Student: The target is an ABC transporter from Corynebacterium.

Target sequence: MIDVHRISKSYGSKSVVRGMSVRLRDGEVTCLLGPNGAGKSTLLSAMAGLIPVDSGRILVDGASLRASRNPLRAVSSVLDRDAVHPARTARAHLRWVARCCGMPLSRADALLSLVGLQDVAGKRAESFSLGMRQRLAVAAALMPDAQNLLLDEPINGLDVDGIMWMRELFSHLASMGRCVVVSSHLLSEVEKVADRVLIIGGGKVLADGGVEELNSEYGDLEKAYVALTRSAVRYGKVASSCS

Starting binder: MIDEIFDQLDDIVEENLKKGPESYDELYKNIEREFNDFLKKYKEKYPGLADILEDIVAYKLSFIKKYKRLFFIDDD

Predicted starting complex, target first:
Amino acid sequence: MIDVHRISKSYGSKSVVRGMSVRLRDGEVTCLLGPNGAGKSTLLSAMAGLIPVDSGRILVDGASLRASRNPLRAVSSVLDRDAVHPARTARAHLRWVARCCGMPLSRADALLSLVGLQDVAGKRAESFSLGMRQRLAVAAALMPDAQNLLLDEPINGLDVDGIMWMRELFSHLASMGRCVVVSSHLLSEVEKVADRVLIIGGGKVLADGGVEELNSEYGDLEKAYVALTRSAVRYGKVASSCS
Amino acid sequence: MIDEIFDQLDDIVEENLKKGPESYDELYKNIEREFNDFLKKYKEKYPGLADILEDIVAYKLSFIKKYKRLFFIDDD
């Protein structure tokens, strides 16, 4: 479980996260929905402990990551799809990640099976499709066996089969009690996988609710997204002078 | 041969993790030194492989730097 308490983050003069408070729950798939530049990746990076926040605090399983006895078991995020060397086999890459994390080498084979790469485990990554590389990246993210999993745009660029597989994986991990957090700008896919949606715009949380609740209130997620992001965005340069 | 190169570099990283470094900077500096020593020794033994060796060493160092969260969370 991740508790975010009024965090803010700026890069130079640009305020990217503006006093966000959210709770990301165990046993649920939570989707961060919003346009590029809304603060999704910054929020994910802050929750993963990859960047400091300017104000507020983040608690992962009730503690800060710095105070965590085992931060590798607290939160994990997906490595990019090109983290594997092209000449390296999928198995060798995951065995390498296992050694980095202090995990048994047998966990590499278990994760290859989990992500459906067992039959190509001995093949070099240069032969992998985009979807196979994404599955391998997800397998690497699962290696630490963290309670909280953070994925930034994990379905972007995948074909239909890859998207369906990724949704099933997220649902499975949540059913096992994990906190699964996924960013997306693809509203139709969010409706199919999310238990809970955070609509983010202008560095703020514009809505936080169950998919059914938001559908009931707004008709569908697209209508919710449009209604909420229009009210939060001001046109032109005047918006910067109104803050 | 490529597999053997990767295996030896992986062993260097694992050995340095087992030493229990106190910080990411200590871990990275020790690995970087040992990787450069490995590169020098292997290039002398197999000069025709110099470009491939440099590519693999650069990749491994870049991986460790980019994915430091796999080792420590120490960014202050």

All structures and binding outcomes here are computational estimates, and none has been measured.

The first variant mutates the binder from D to L at position 11, Y to W at 67, L to V at 70 and F to D at 71. How does it fare?

Tutor: It is predicted to be very damaging, so the starting design remains the incumbent. There, D11 forms a salt bridge with target R99, Y67 hydrogen-bonds to target D80, and L70 and F71 rest against target L79, C100 and C101. The variant has no reliable docked arrangement, and no single mutation can be blamed.

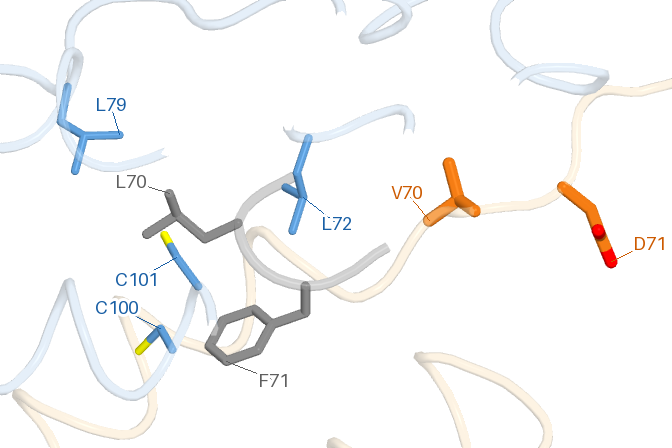
L to V at 70 and F to D at 71, overlaid on the earlier pose near target L72, L79, C100 and C101, with old side chains gray, new ones orange and target residues blue. Only one of the repeated predictions is pictured each time, with dashes for its possible hydrogen bonds; some don't hold up in repeat predictions, and the text doesn't count them.

Student: What about E to L at position 14?

Tutor: Predicted binding is improved, and this becomes the incumbent. In the first helix, E14 forms a salt bridge with target R99. Leucine gives that up but lies against both R99 and W96, while binder K60 and I64 lose contact with W96. Covering the tryptophan ring from here appears to be worth more than the charge pair.

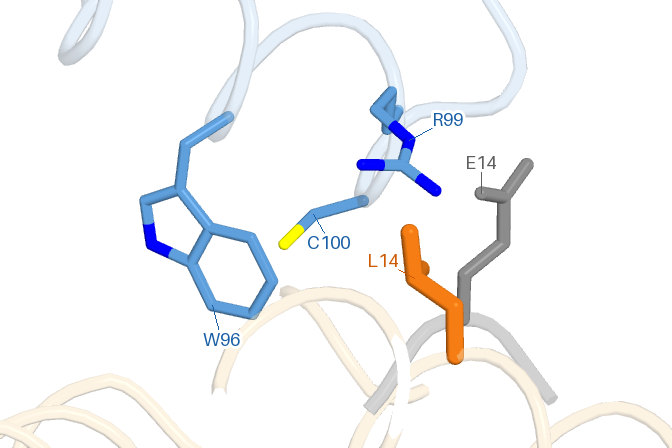
E to L at 14, with target W96, R99 and C100.

Student: And Y to W at position 59, K to F at 60, L to I at 70 and I to N at 73?

Tutor: Together they are predicted to stabilize the complex, and all four carry forward. In the third helix, W59 keeps the tyrosine's contacts with target A83, V84 and H85 and also reaches W96. F60 meets W96 too, replacing a lysine that sits near the like charge of target R88. I70 moves from target L72 to P71, and N73 grazes R66.

The binder shifts, losing the salt bridges from its D7 and K66 to target R88 and D80. More aromatic packing and less repulsion plausibly outweigh that, though the credit belongs to the group.

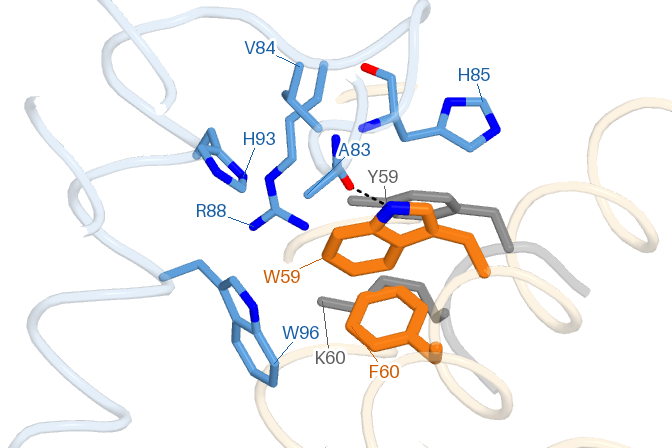
Y to W at 59 and K to F at 60, with target A83, V84, H85, R88 and W96.

Student: What does S to R at position 62 do?

Tutor: Predicted binding is essentially unchanged, so the incumbent stays. Neither side chain makes a lasting contact with the target.

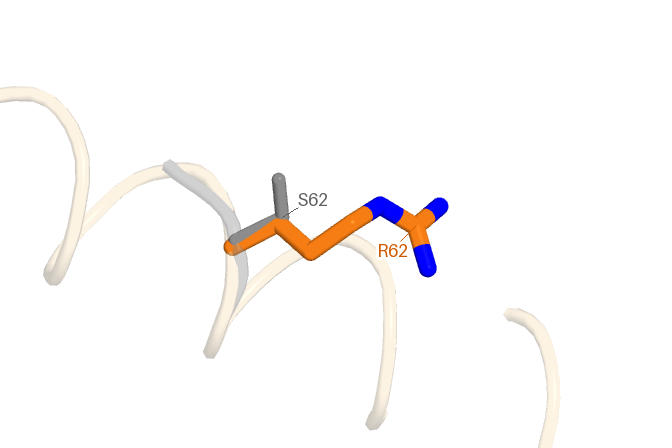
S to R at 62, with no target residue near enough to show.

Student: How about L to I at position 14?

Tutor: It is predicted to be tolerated, without displacing the incumbent. Both isomers touch target W96, R99 and C100, suggesting that either branching pattern fits.

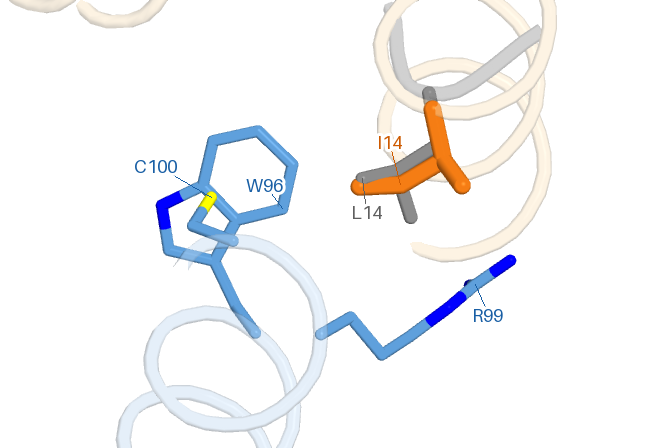
L to I at 14, with target W96, R99 and C100.

Student: And F to V at position 60?

Tutor: Predicted binding is sharply reduced, and F60 stays. Valine no longer reaches target W96, and binder W59 loses that contact too, despite some gains elsewhere. Being hydrophobic seems insufficient here without the ring's size.

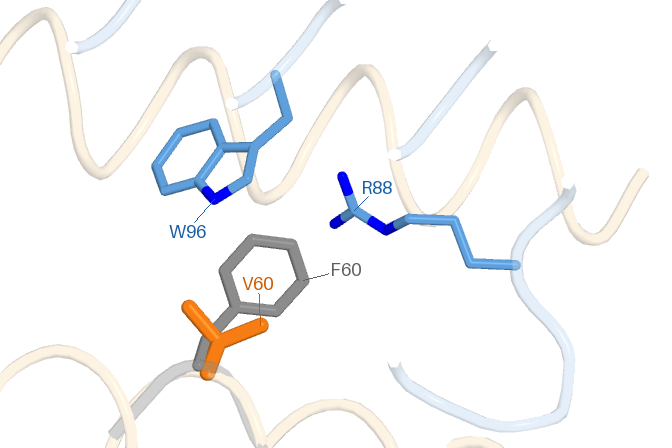
F to V at 60, with target R88 and W96.

Student: What happens with D to L at position 11 alone?

Tutor: It is predicted to destabilize the complex and is dropped. The salt bridge to target R99 disappears, and binder Y67 loses target L50. Unlike the leucine at 14, this one finds nothing to rest on, which probably leaves the lost charge pair uncompensated.

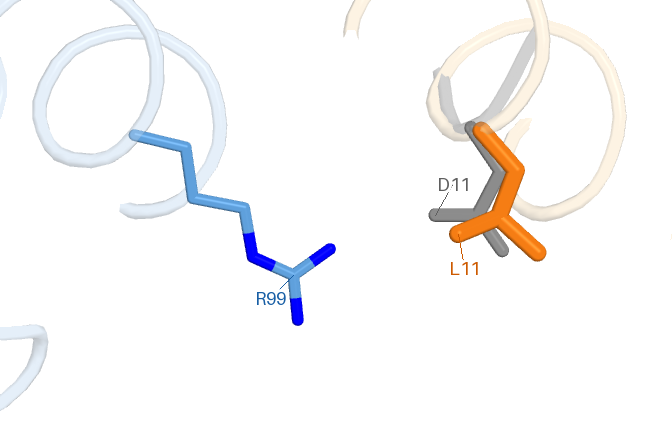
D to L at 11, with target R99.

Student: What about D to K at position 3, D to M at 10, L to I at 14 and W to F at 59?

Tutor: The set is predicted to be severely damaging and is discarded. No dependable pose emerges. It removes the acids paired with target R124 and R88 and shrinks the ring lying across A83 to H85. These changes are likelier culprits than I14, which is tolerated alone.

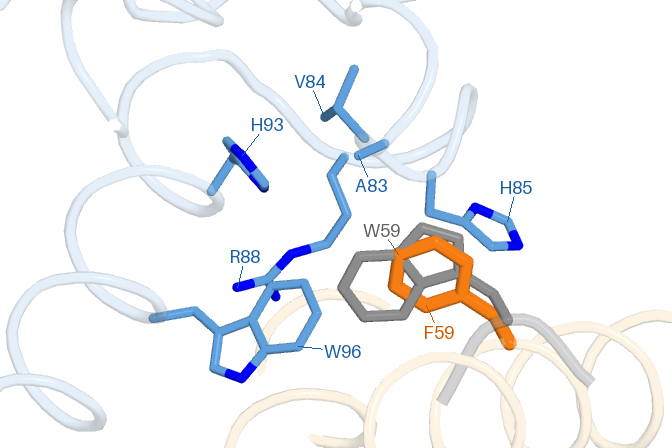
W to F at 59, with target A83, V84, H85 and W96.

Student: And I to W at position 2, I to E at 52, I to T at 56 and F to P at 63?

Tutor: Predicted binding is greatly reduced, so the incumbent holds. In it, I2 and I52 only brush the target around A87, I56 contacts H85, and F63 covers W96 and C100. The variant yields no trustworthy placement. Proline could disrupt the third helix as well as removing a ring, but its effect is not isolated.

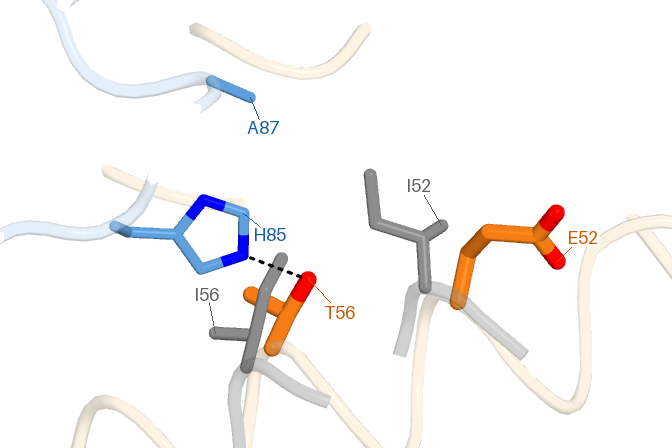
I to T at 56 and I to E at 52, with target H85 and A87.

Student: How do K to E at position 40, F to Y at 63, K to M at 66 and R to F at 69 fare?

Tutor: They are predicted to be tolerated, with no clear gain, and are not kept. Position 40 stays off the interface and 66 remains marginal. Y63 retains target W96 but not C100, while F69 lies on target I51 and P52 as the arginine does. That suggests the contact at 69 does not depend on charge.

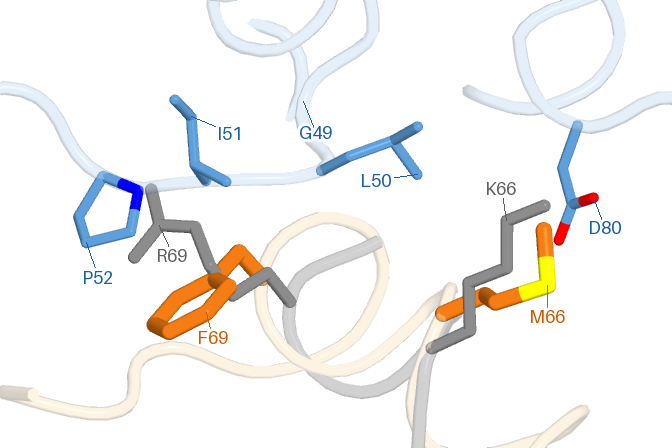
R to F at 69 and K to M at 66, with target L50, I51, P52 and D80.

Student: What about F to R at position 60?

Tutor: This is predicted to destabilize the complex strongly, and phenylalanine remains. Arginine still touches target W96 but brings positive charge close to R88. Binder F6 also loses target H85 and A87, and V13 loses W96. Repulsion may be unsettling the interface, so reach alone seems inadequate.

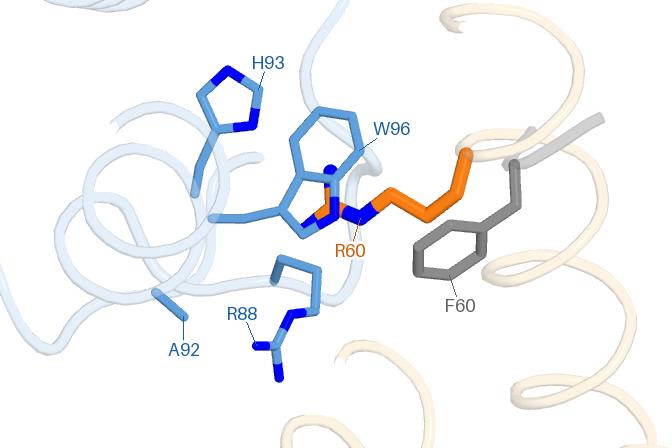
F to R at 60, with target R88, H93 and W96.

Student: And V to M at position 13, I to M at 56, F to V at 60 and F to Y at 71?

Tutor: Predicted binding is again much reduced, leaving the incumbent in place. M13 keeps target W96, but V60 loses it, and M56 and Y71 only skim H85 and L72, respectively. Valine at 60 is very damaging alone in the predictions, so the other three are hard to judge.

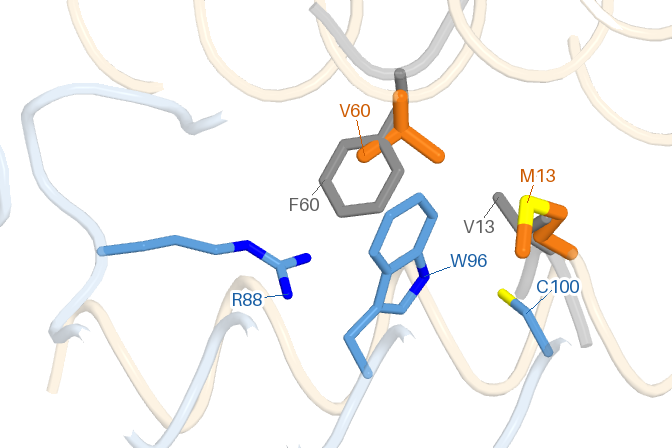
V to M at 13 and F to V at 60, with target R88, W96 and C100.

Student: What does D to E at position 10 do?

Tutor: It leaves predicted binding about level and is not adopted. The longer acid keeps target R88 and W96 and adds a salt bridge to R99. However, the binder shifts, gaining some contacts while losing those of F6, L14 and Y67 with target A87, C100 and L50. The changes may simply cancel.

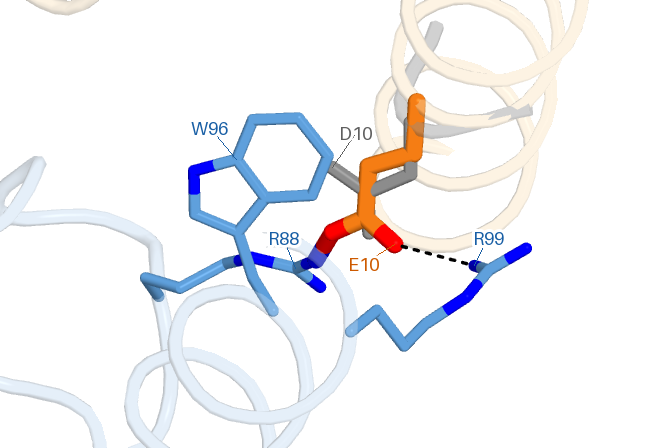
D to E at 10, with target R88, W96 and R99.

Student: How about L to F at position 14, D to A at 55, F to Y at 63 and R to N at 69?

Tutor: The combination is predicted to be highly damaging, and none of it carries forward. F14 keeps only target R99, A55 cannot hydrogen-bond to H85, and Y63 loses C100. N69 trades packing on target I51 and P52 for a hydrogen bond to the G49 backbone. Several anchors loosen together, so their shares are unclear.

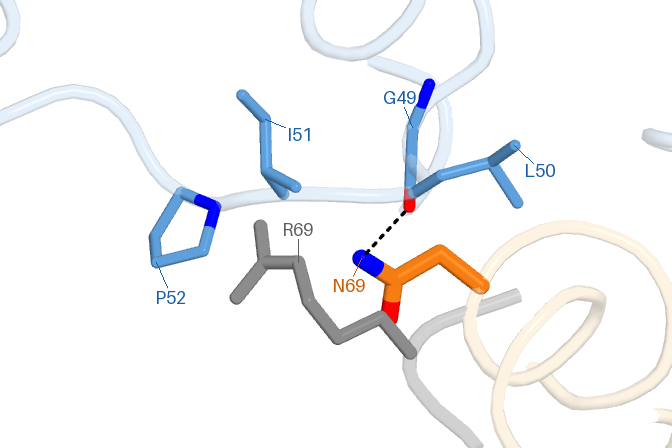
R to N at 69, with target G49, L50, I51 and P52.

Student: And L to G at position 14, I to V at 56, F to A at 60 and F to V at 71?

Tutor: A large reduction in binding is predicted, and the incumbent stands. G14 scarcely reaches target R99, and V56 scarcely reaches H85. A60 and V71 still touch target W96 and L72, but with smaller side chains. Less buried surface is a plausible cause, and glycine may also weaken the helix.

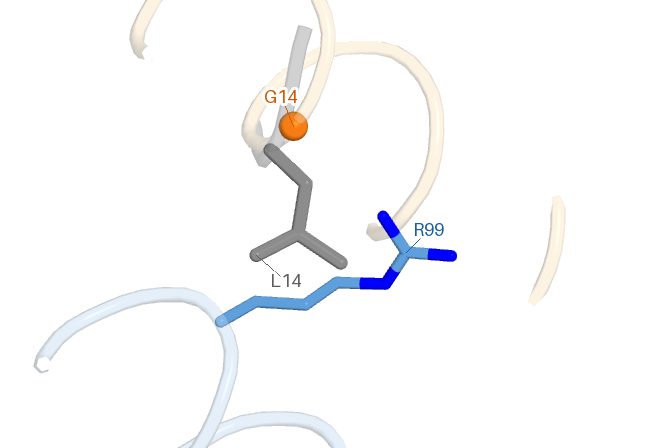
L to G at 14 near target R99, with the old binder overlaid on the new pose.

Student: Which design comes out best overall?

Tutor: The one with E to L at position 14, Y to W at 59, K to F at 60, L to I at 70 and I to N at 73. Its predicted binding is greatly improved over the start, and its interface is modelled with confidence.

Final binder: MIDEIFDQLDDIVLENLKKGPESYDELYKNIEREFNDFLKKYKEKYPGLADILEDIVAWFLSFIKKYKRIFFNDDD

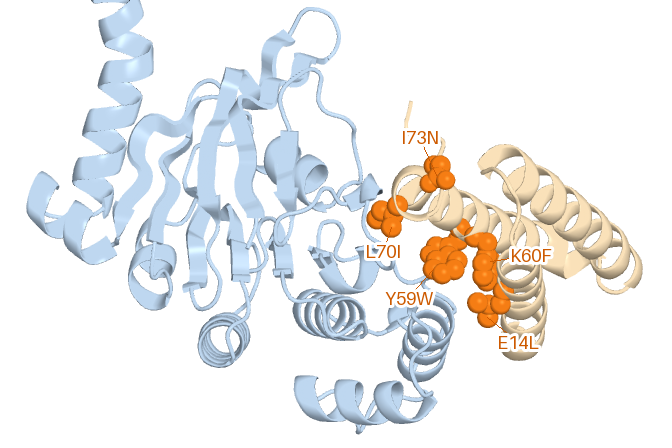
The final complex, with the target pale blue, the binder pale orange and the mutated side chains as orange spheres.

Student: So what does this target want from a binder?

Tutor: The predictions favor a hydrophobic cluster around target W96, with leucine or isoleucine at binder position 14, phenylalanine at 60, and support from V13, W59 and F63. Around it, they favor acids facing the target's arginines: D11 with R99 and D or E at 10 with R88. Binder D3 and D75 also pair with target R124 and R66, though their value is not isolated.

Binder F6, D55, I56 and W59 surround target H85, while Y67 and positions 69 to 71 cover target L50 to P52, P71 and L72. Positions 40 and 62 appear permissive. The predictions argue against a small or positive residue at 60, removing the acid at 11, and shrinking several packing side chains at once.